Designing a Small Binder for the Toxin RelE

A tryptophan sits on one helix of the bacterial toxin RelE, among lysines and arginines. What should a binder offer such a surface? We explore this with an 84-residue minibinder. Every structure and binding outcome here is computed, not measured.

The target: MARKWKVYYYSESEDEESEIEIFINSKDDRNQAKILAWIEKLEELGPNLPRPYADILKDGIHELRIKLSGDQVRILYFFCYKDYVILTNQFIKRSDKVPKSEIDKAVKRREKFLKKYPEKEIGKLLS

The starting binder: PPRELLVEEEHDDFSVLWDRFTDALERVLREKGYSEDDIARFFIELLKSEEINGAYLVEVAGQKFRVPLGEKSMRLYRLARGEQ

Co-folded model of the target and the binder:
Amino acid sequence: MARKWKVYYYSESEDEESEIEIFINSKDDRNQAKILAWIEKLEELGPNLPRPYADILKDGIHELRIKLSGDQVRILYFFCYKDYVILTNQFIKRSDKVPKSEIDKAVKRREKFLKKYPEKEIGKLLS
Amino acid sequence: PPRELLVEEEHDDFSVLWDRFTDALERVLREKGYSEDDIARFFIELLKSEEINGAYLVEVAGQKFRVPLGEKSMRLYRLARGEQ
């Protein structure tokens, strides 16, 4: 009944594990639980996930803000089609600003993703 | 020692304020003796919590906490939820 957004982790190919999956799997149980709780909230609320947990950066790229033990983590994402959220990349924020290179990476990954998965094809990500 | 974590700047950069707020909160919970697992759970429950009478109510490990944060932290949290 409650609407959920379809969250997918960007990967370069269907045979490769995504940067996001690798990052999550590298963490101990408590930090995995934090990351998954934040992603679950994004899945539930989508564009309505409020500050301070999420924010709009630039060019349609959004950030998810997660405090892990010792690290200020950002996961970048974008929305597409009716109800999809694509997590593109992650980084540890070490300065006041989000690095331009990370935003550029997210934009480039969005371009690749949308070219590979037009709306009629995106359902194939169910596997 | 000063009780203020951020004193001279406008509160317009929520990313910086959130980073400092969450670092400080983590540190305080450790000083009070909470385990890393309880601290992680605390943040998850804070994500879910609602403000009541100027404080956030969080329950972890069978203990209820009232989080009466300083005005800067509380204002930042309210702005982030779209209340201003």
């Amino acid at each position: 009944m409650a609407r959920k957004w379809k969250v997918y982790y960007y990967s370069e190919s269907e045979d490769e594990e995504s940067e996001i999956e690798i990052f999550i799997n590298s963490k101990d149980d408590r930090n995995q639980a934090k990351i998954l709780a934040w992603i679950e909230k994004l899945e539930e609320l989508g564009p309505n996930l409020p500050r301070p947990y999420a924010d709009i950066l630039k060019d349609g790229i959004h950030e998810l803000r997660i405090k892990l033990s010792g690290d200020q983590v950002r996961i970048l994402y974008f929305f597409c089609y009716k109800d999809y959220v694509i997590l593109t990349n992650q980084f540890i924020k070490r300065s006041d600003k989000v690095p331009k290179s990370e935003i550029d990476k997210a934009v480039k990954r969005r371009e690749k993703f949308l070219k590979k998965y037009p709306e009629k094809e995106i359902g194939k990500l169910l596997s | 020692p000063p009780r203020e974590l951020l004193v001279e700047e406008e509160h317009d950069d929520f990313s910086v304020l959130w980073d400092r707020f969450t670092d400080a909160l983590e540190r305080v919970l450790r000083e009070k003796g909470y385990s890393e697992d309880d601290i992680a759970r605390f943040f998850i429950e804070l994500l879910k919590s609602e403000e009541i009478n100027g404080a956030y109510l969080v329950e972890v490990a069978g203990q209820k906490f009232r989080v009466p944060l300083g005005e800067k932290s509380m204002r930042l949290y309210r702005l982030a939820r779209g209340e201003q």

The binder's first helix lays acidic residues against the target's Lys67, Arg74 and Lys93, while its second brings nonpolar ones to the target's Lys34, Ala37 and Trp38. All substitutions are in the binder, and each candidate is compared with the parent sequence, the best design so far.

Would you expect Glu26→Gln with Leu47→Ile to bind less well than the parent sequence? Prediction: yes, far less well. Glu26 pairs with the target's Lys67, and Leu47 rests on its Trp38, Lys41 and Tyr53. The candidate has no reliable pose; lost charge or altered branching could be responsible.

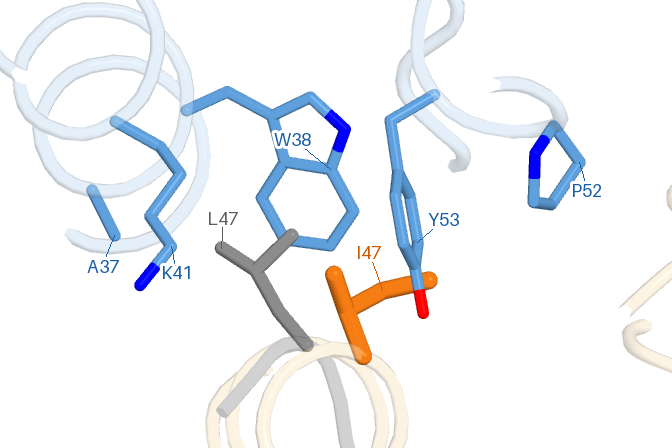
Leu47→Ile overlaid on the parent pose near target Trp38, Lys41 and Tyr53, with the old side chain gray, the new orange and target residues blue. Only one of the repeated predictions is pictured each time, with dashes for its possible hydrogen bonds; the description keeps to bonds found in a majority of the models.

Do Val16→Gly and Ile44→Val leave the target held more firmly? Prediction: no, less firmly. Val16 touches the target's Asp96, and Ile44 its Lys34 and Ala37. No clear pose emerges, perhaps because both side chains shrink and glycine loosens a helix.

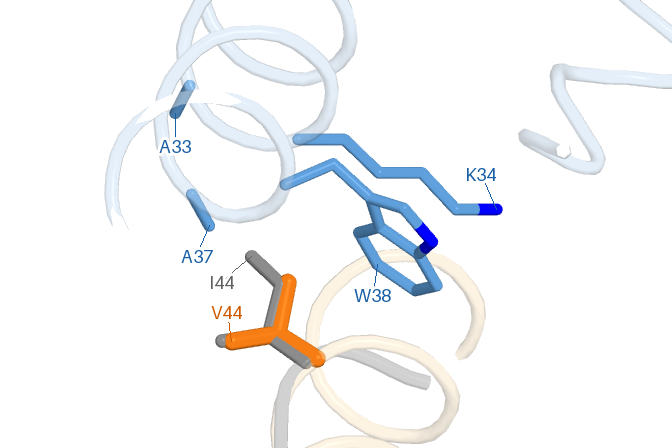
Ile44→Val beside target Lys34 and Ala37.

Should we expect Asp23→Phe with Ala40→Arg to change binding? Prediction: yes, much for the worse, with no settled pose. Phenylalanine cannot replace Asp23's salt bridge to target Lys67 or its hydrogen bond to Gln72. Ala40 lies against target Arg30, which may repel another arginine.

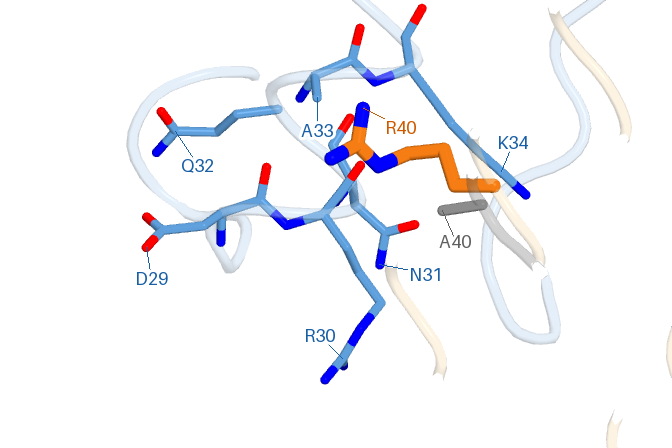
Ala40→Arg overlaid on the parent pose near target Arg30 and Lys34.

Ala40→Trp with Ala80→Gln: keep or toss? Prediction: toss; binding worsens greatly. The alanines sit against the target's Arg30 and Arg51 respectively. Larger residues may not fit, though without a trustworthy pose we cannot say.

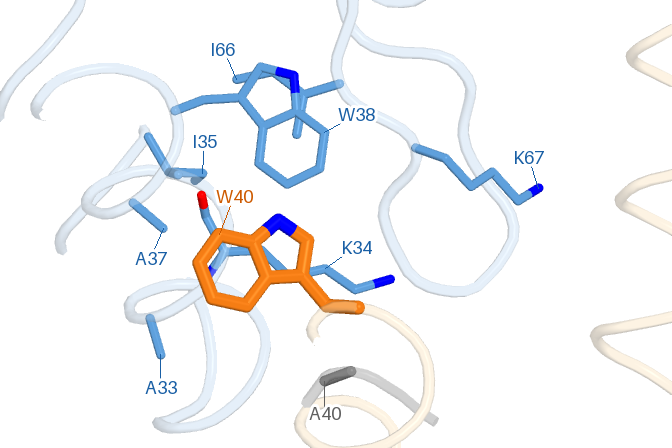
Ala40→Trp overlaid on the parent pose near target Lys34 and Trp38.

Does binding survive Phe14→Glu with Leu46→Met? Prediction: yes, and it improves. In the first helix, Phe14 only grazes target Arg51, whereas Glu14 lies against it, albeit near the like-charged Asp55. Position 46 still just brushes target Tyr53, and binder Leu47 gains contact with target Ala37. An acid beside an arginine plausibly helps, but the pair shares the credit. This becomes the parent sequence.

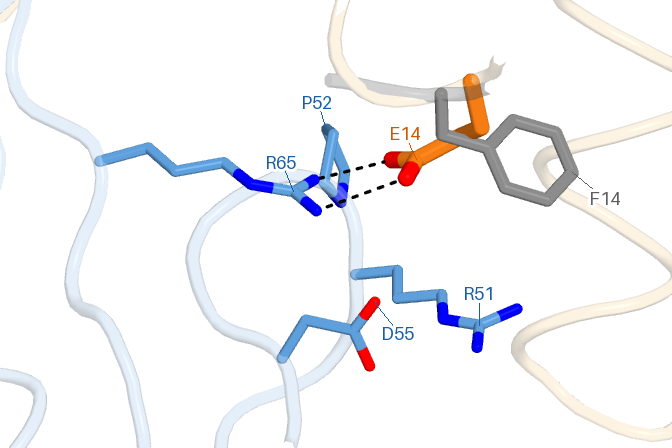
Phe14→Glu among target Arg51, Asp55 and Arg65.

What is the likely effect of Arg30→Lys with Tyr56→Phe? Prediction: a large loss in binding. Binder position 30 gives up a faint contact with target Ser69, and strand position 56 one with Pro52. Elsewhere, Glu14 leaves target Arg51 and Ser15 loses a hydrogen bond to target Arg74, so the damage may be indirect.

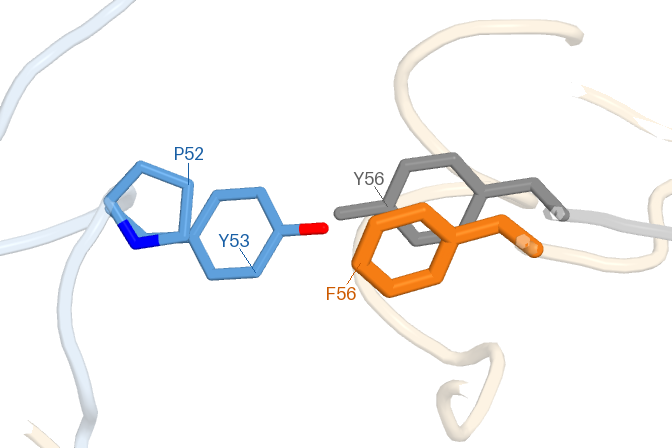
Tyr56→Phe beside target Pro52 and Tyr53.

Would you anticipate weaker binding from Glu36→Pro with Phe43→Met? Prediction: yes, weaker. The binder sits differently: position 36 moves from target Arg30 to Ala33, and position 43 from target Lys34 and Lys67 to Trp38 and Tyr53. Proline may disturb the second helix, or flexible methionine may anchor it less well than a ring.

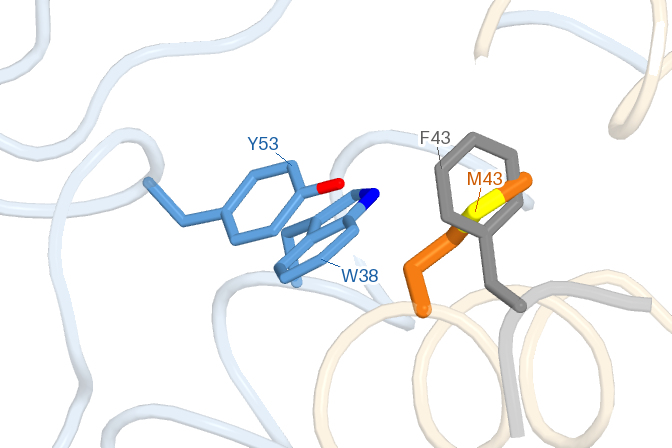
Phe43→Met near target Trp38 and Tyr53, with the parent overlaid on the new pose.

Is the grip any firmer with Val16→Ile and Ile44→Lys? Prediction: no, far looser, and no dependable pose remains. Val16 touches target Asp96, while Ile44 covers target Ala33, Lys34 and Ala37. A positive charge on that largely nonpolar patch, beside a lysine, seems the likelier problem.

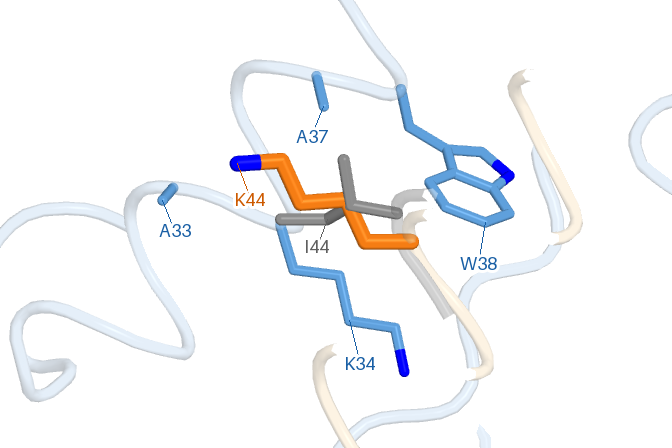
Ile44→Lys beside target Ala33, Lys34 and Ala37.

Do Trp18→Tyr and Glu36→Asp leave binding intact, or change it? Prediction: they change it for the worse. Trp18 spans the target's Pro52, Tyr53 and Arg65, but the smaller tyrosine misses Tyr53. Position 36 still meets target Arg30, so reduced ring coverage is a reasonable suspect.

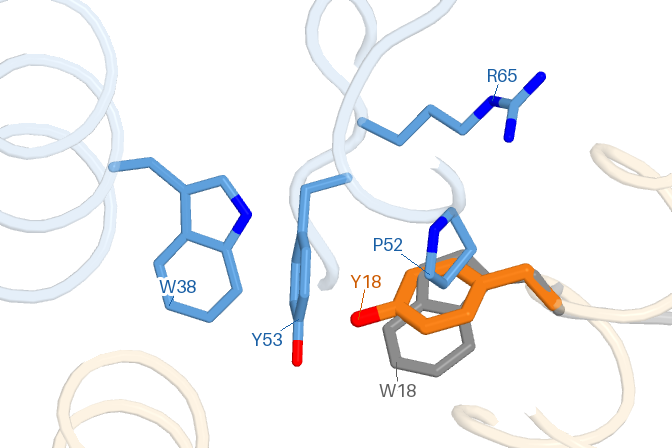
Trp18→Tyr beside target Pro52, Tyr53 and Arg65.

Keep or toss Glu26→Leu with Ala40→Phe? Prediction: toss; binding falls sharply, and the placement is uncertain. Leucine cannot form Glu26's salt bridge with target Lys67, and phenylalanine may crowd the spot where Ala40 meets target Arg30 and Lys34.

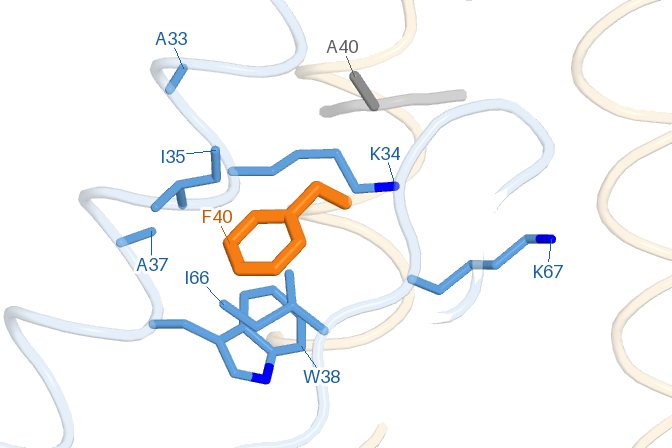
Ala40→Phe overlaid on the parent pose near target Ala33 and Lys34.

Does binding come through Glu26→Thr and Arg30→Ser intact? Prediction: no, it weakens greatly, leaving no credible pose. Binder Arg30 hardly reaches target Ser69, so losing Glu26's pairing with target Lys67 looks more important, though candidate evidence on both positions comes only from paired changes.

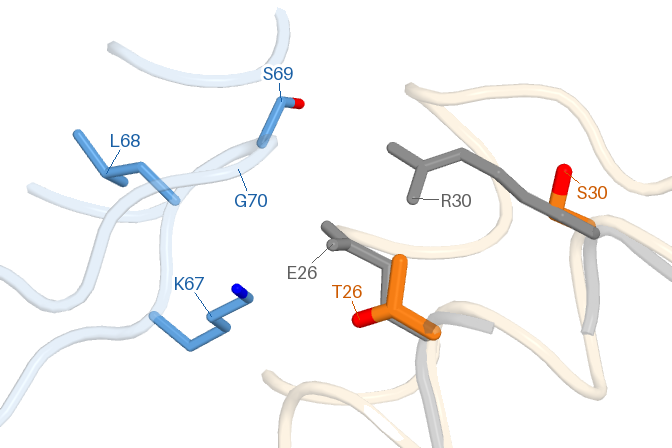
Glu26→Thr and Arg30→Ser overlaid on the parent pose near target Lys67 and Ser69.

What are Glu14→Tyr and Ala40→Glu likely to do? Prediction: reduce binding. Tyr14 stays on target Arg51, while Glu40 keeps target Lys34 but loses Arg30. Binder Arg20 gains a salt bridge to target Asp96, yet Glu36, Phe43 and Ile44 all shed contacts. Even a complementary charge at position 40 may displace the second helix.

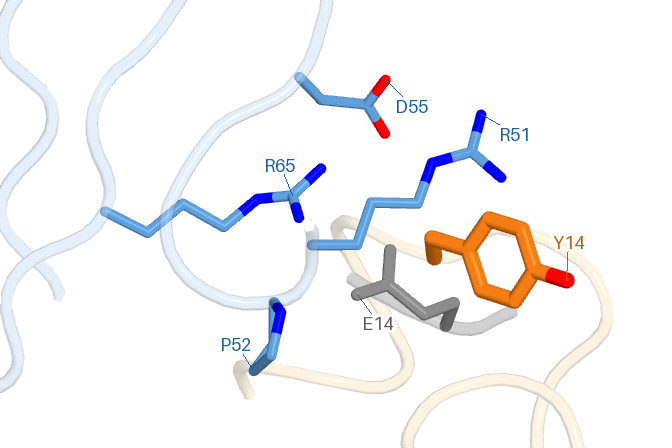
Glu14→Tyr among target Arg51, Asp55 and Arg65.

Would Glu14→Leu with Asp23→Leu bind less well than the parent sequence? Prediction: yes, much less well, with no convincing pose. Glu14 adjoins target Arg51, and Asp23 bonds to target Lys67 and Gln72. Leucines offer these polar partners neither charge nor hydrogen bonds, which may explain the loss.

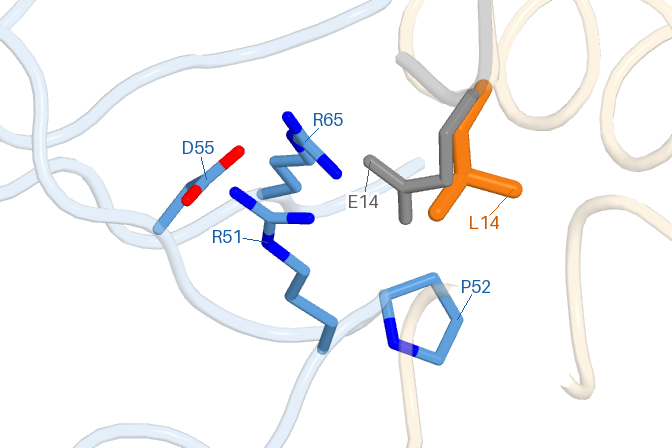
Glu14→Leu near target Arg51 and Arg65.

Might Val16→Arg with Asp19→Glu hold the target more firmly? Prediction: no, less firmly. The pose shifts, and Arg16 only skims target Asp96, which valine rests against. Glu19 still bonds to target Gln72 but trades Asp19's salt bridges with Arg74 and Lys93 for one with Lys67. An acid's length apparently matters too.

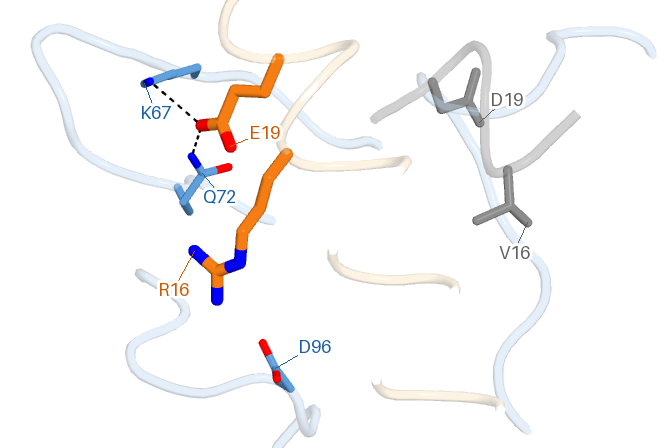
Asp19→Glu and Val16→Arg near target Lys67, Gln72 and Asp96, with the parent overlaid on the new pose.

Should we expect Asp23→Asn with Phe43→Trp to alter binding? Prediction: yes, greatly for the worse, with no pose to rely on. Asparagine keeps Asp23's shape but lacks the charge for target Lys67. Tryptophan may also overfill Phe43's place against target Lys34 and Lys67.

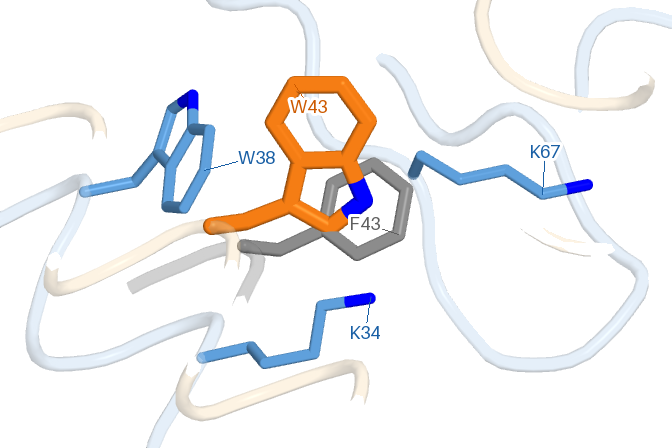
Phe43→Trp overlaid on the parent pose near target Lys34, Trp38 and Lys67.

Glu26→Asn with Asp37→Glu: worth keeping? Prediction: no; binding drops steeply, and the pose is unresolved. Two salt bridges are at stake: the amide cannot form Glu26's with target Lys67, and a longer acid may misplace Asp37's with target Arg30.

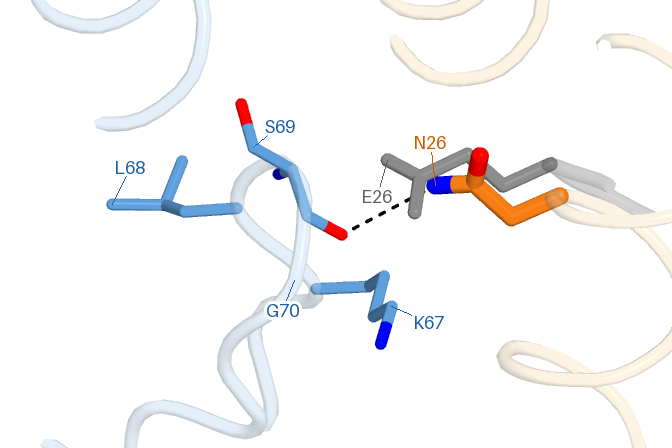
Glu26→Asn beside target Lys67 and Gly70.

Does binding withstand Thr22→Val with Glu26→Asp? Prediction: no, it weakens greatly, and no firm pose is found. Valine lacks the hydroxyl that Thr22 offers target Gln72. Aspartate retains Glu26's charge but may fall short of target Lys67.

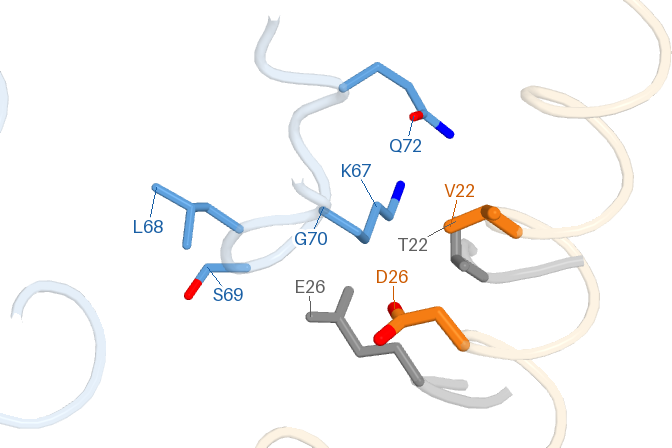
Glu26→Asp and Thr22→Val near target Lys67 and Gln72.

What is the likely effect of Ile52→Val with Pro68→Glu? Prediction: a large gain in binding. Neither position, one in a loop and one in the third strand, steadily touches the target before or after. Elsewhere, Phe43 reaches target Trp38, Met74 reaches target Pro52, and Ser15 gains a backbone hydrogen bond to target Arg74 while losing its bond to Lys93. The fold may settle differently, or extra negative charge may suit this basic surface; direct contacts do not explain it. Both substitutions are kept.

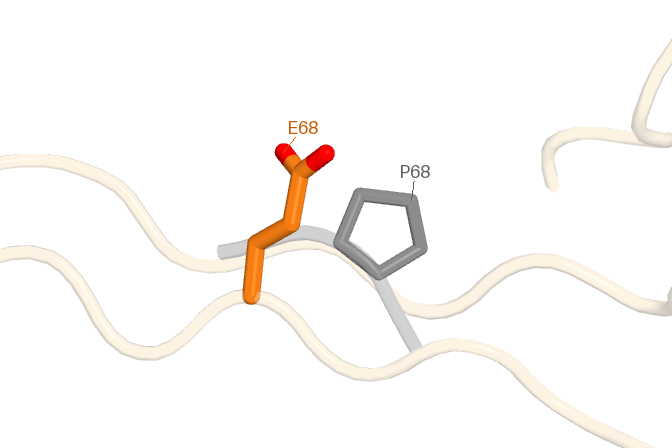
Pro68→Glu with the parent overlaid on the new pose and no target residue close enough to draw.

The best design overall therefore carries Phe14→Glu, Leu46→Met, Ile52→Val and Pro68→Glu. It is predicted to bind far better than the start, with a confidently modelled interface.

Its sequence: PPRELLVEEEHDDESVLWDRFTDALERVLREKGYSEDDIARFFIEMLKSEEVNGAYLVEVAGQKFRVELGEKSMRLYRLARGEQ

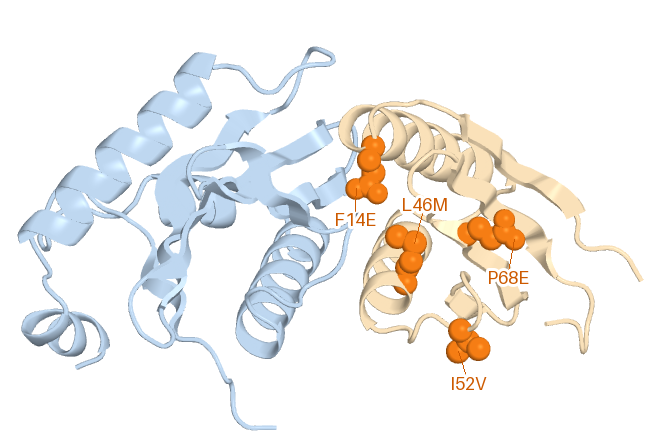
The final complex, with the target pale blue, the binder pale orange and substituted side chains as orange spheres.

So what does RelE want? Since substitutions came in pairs, each preference is an inference. The predictions favor acids along the binder's first helix: Glu14 for target Arg51 and Arg65, Asp19 for Arg74 and Lys93, and Asp23 and Glu26 for Lys67, with Thr22 bonding to target Gln72. They favor a broad ring at binder position 18, over target Trp38, Pro52 and Tyr53.

On the second helix, they favor Glu36 and Asp37 beside target Arg30, a small Ala40, and nonpolar Phe43, Ile44 and Leu47 along the target helix bearing Trp38. They argue against neutralizing or resizing the acids, enlarging position 40 and putting a positive charge at 44. Positions away from the interface also deserve attention, since the largest predicted gain comes from there.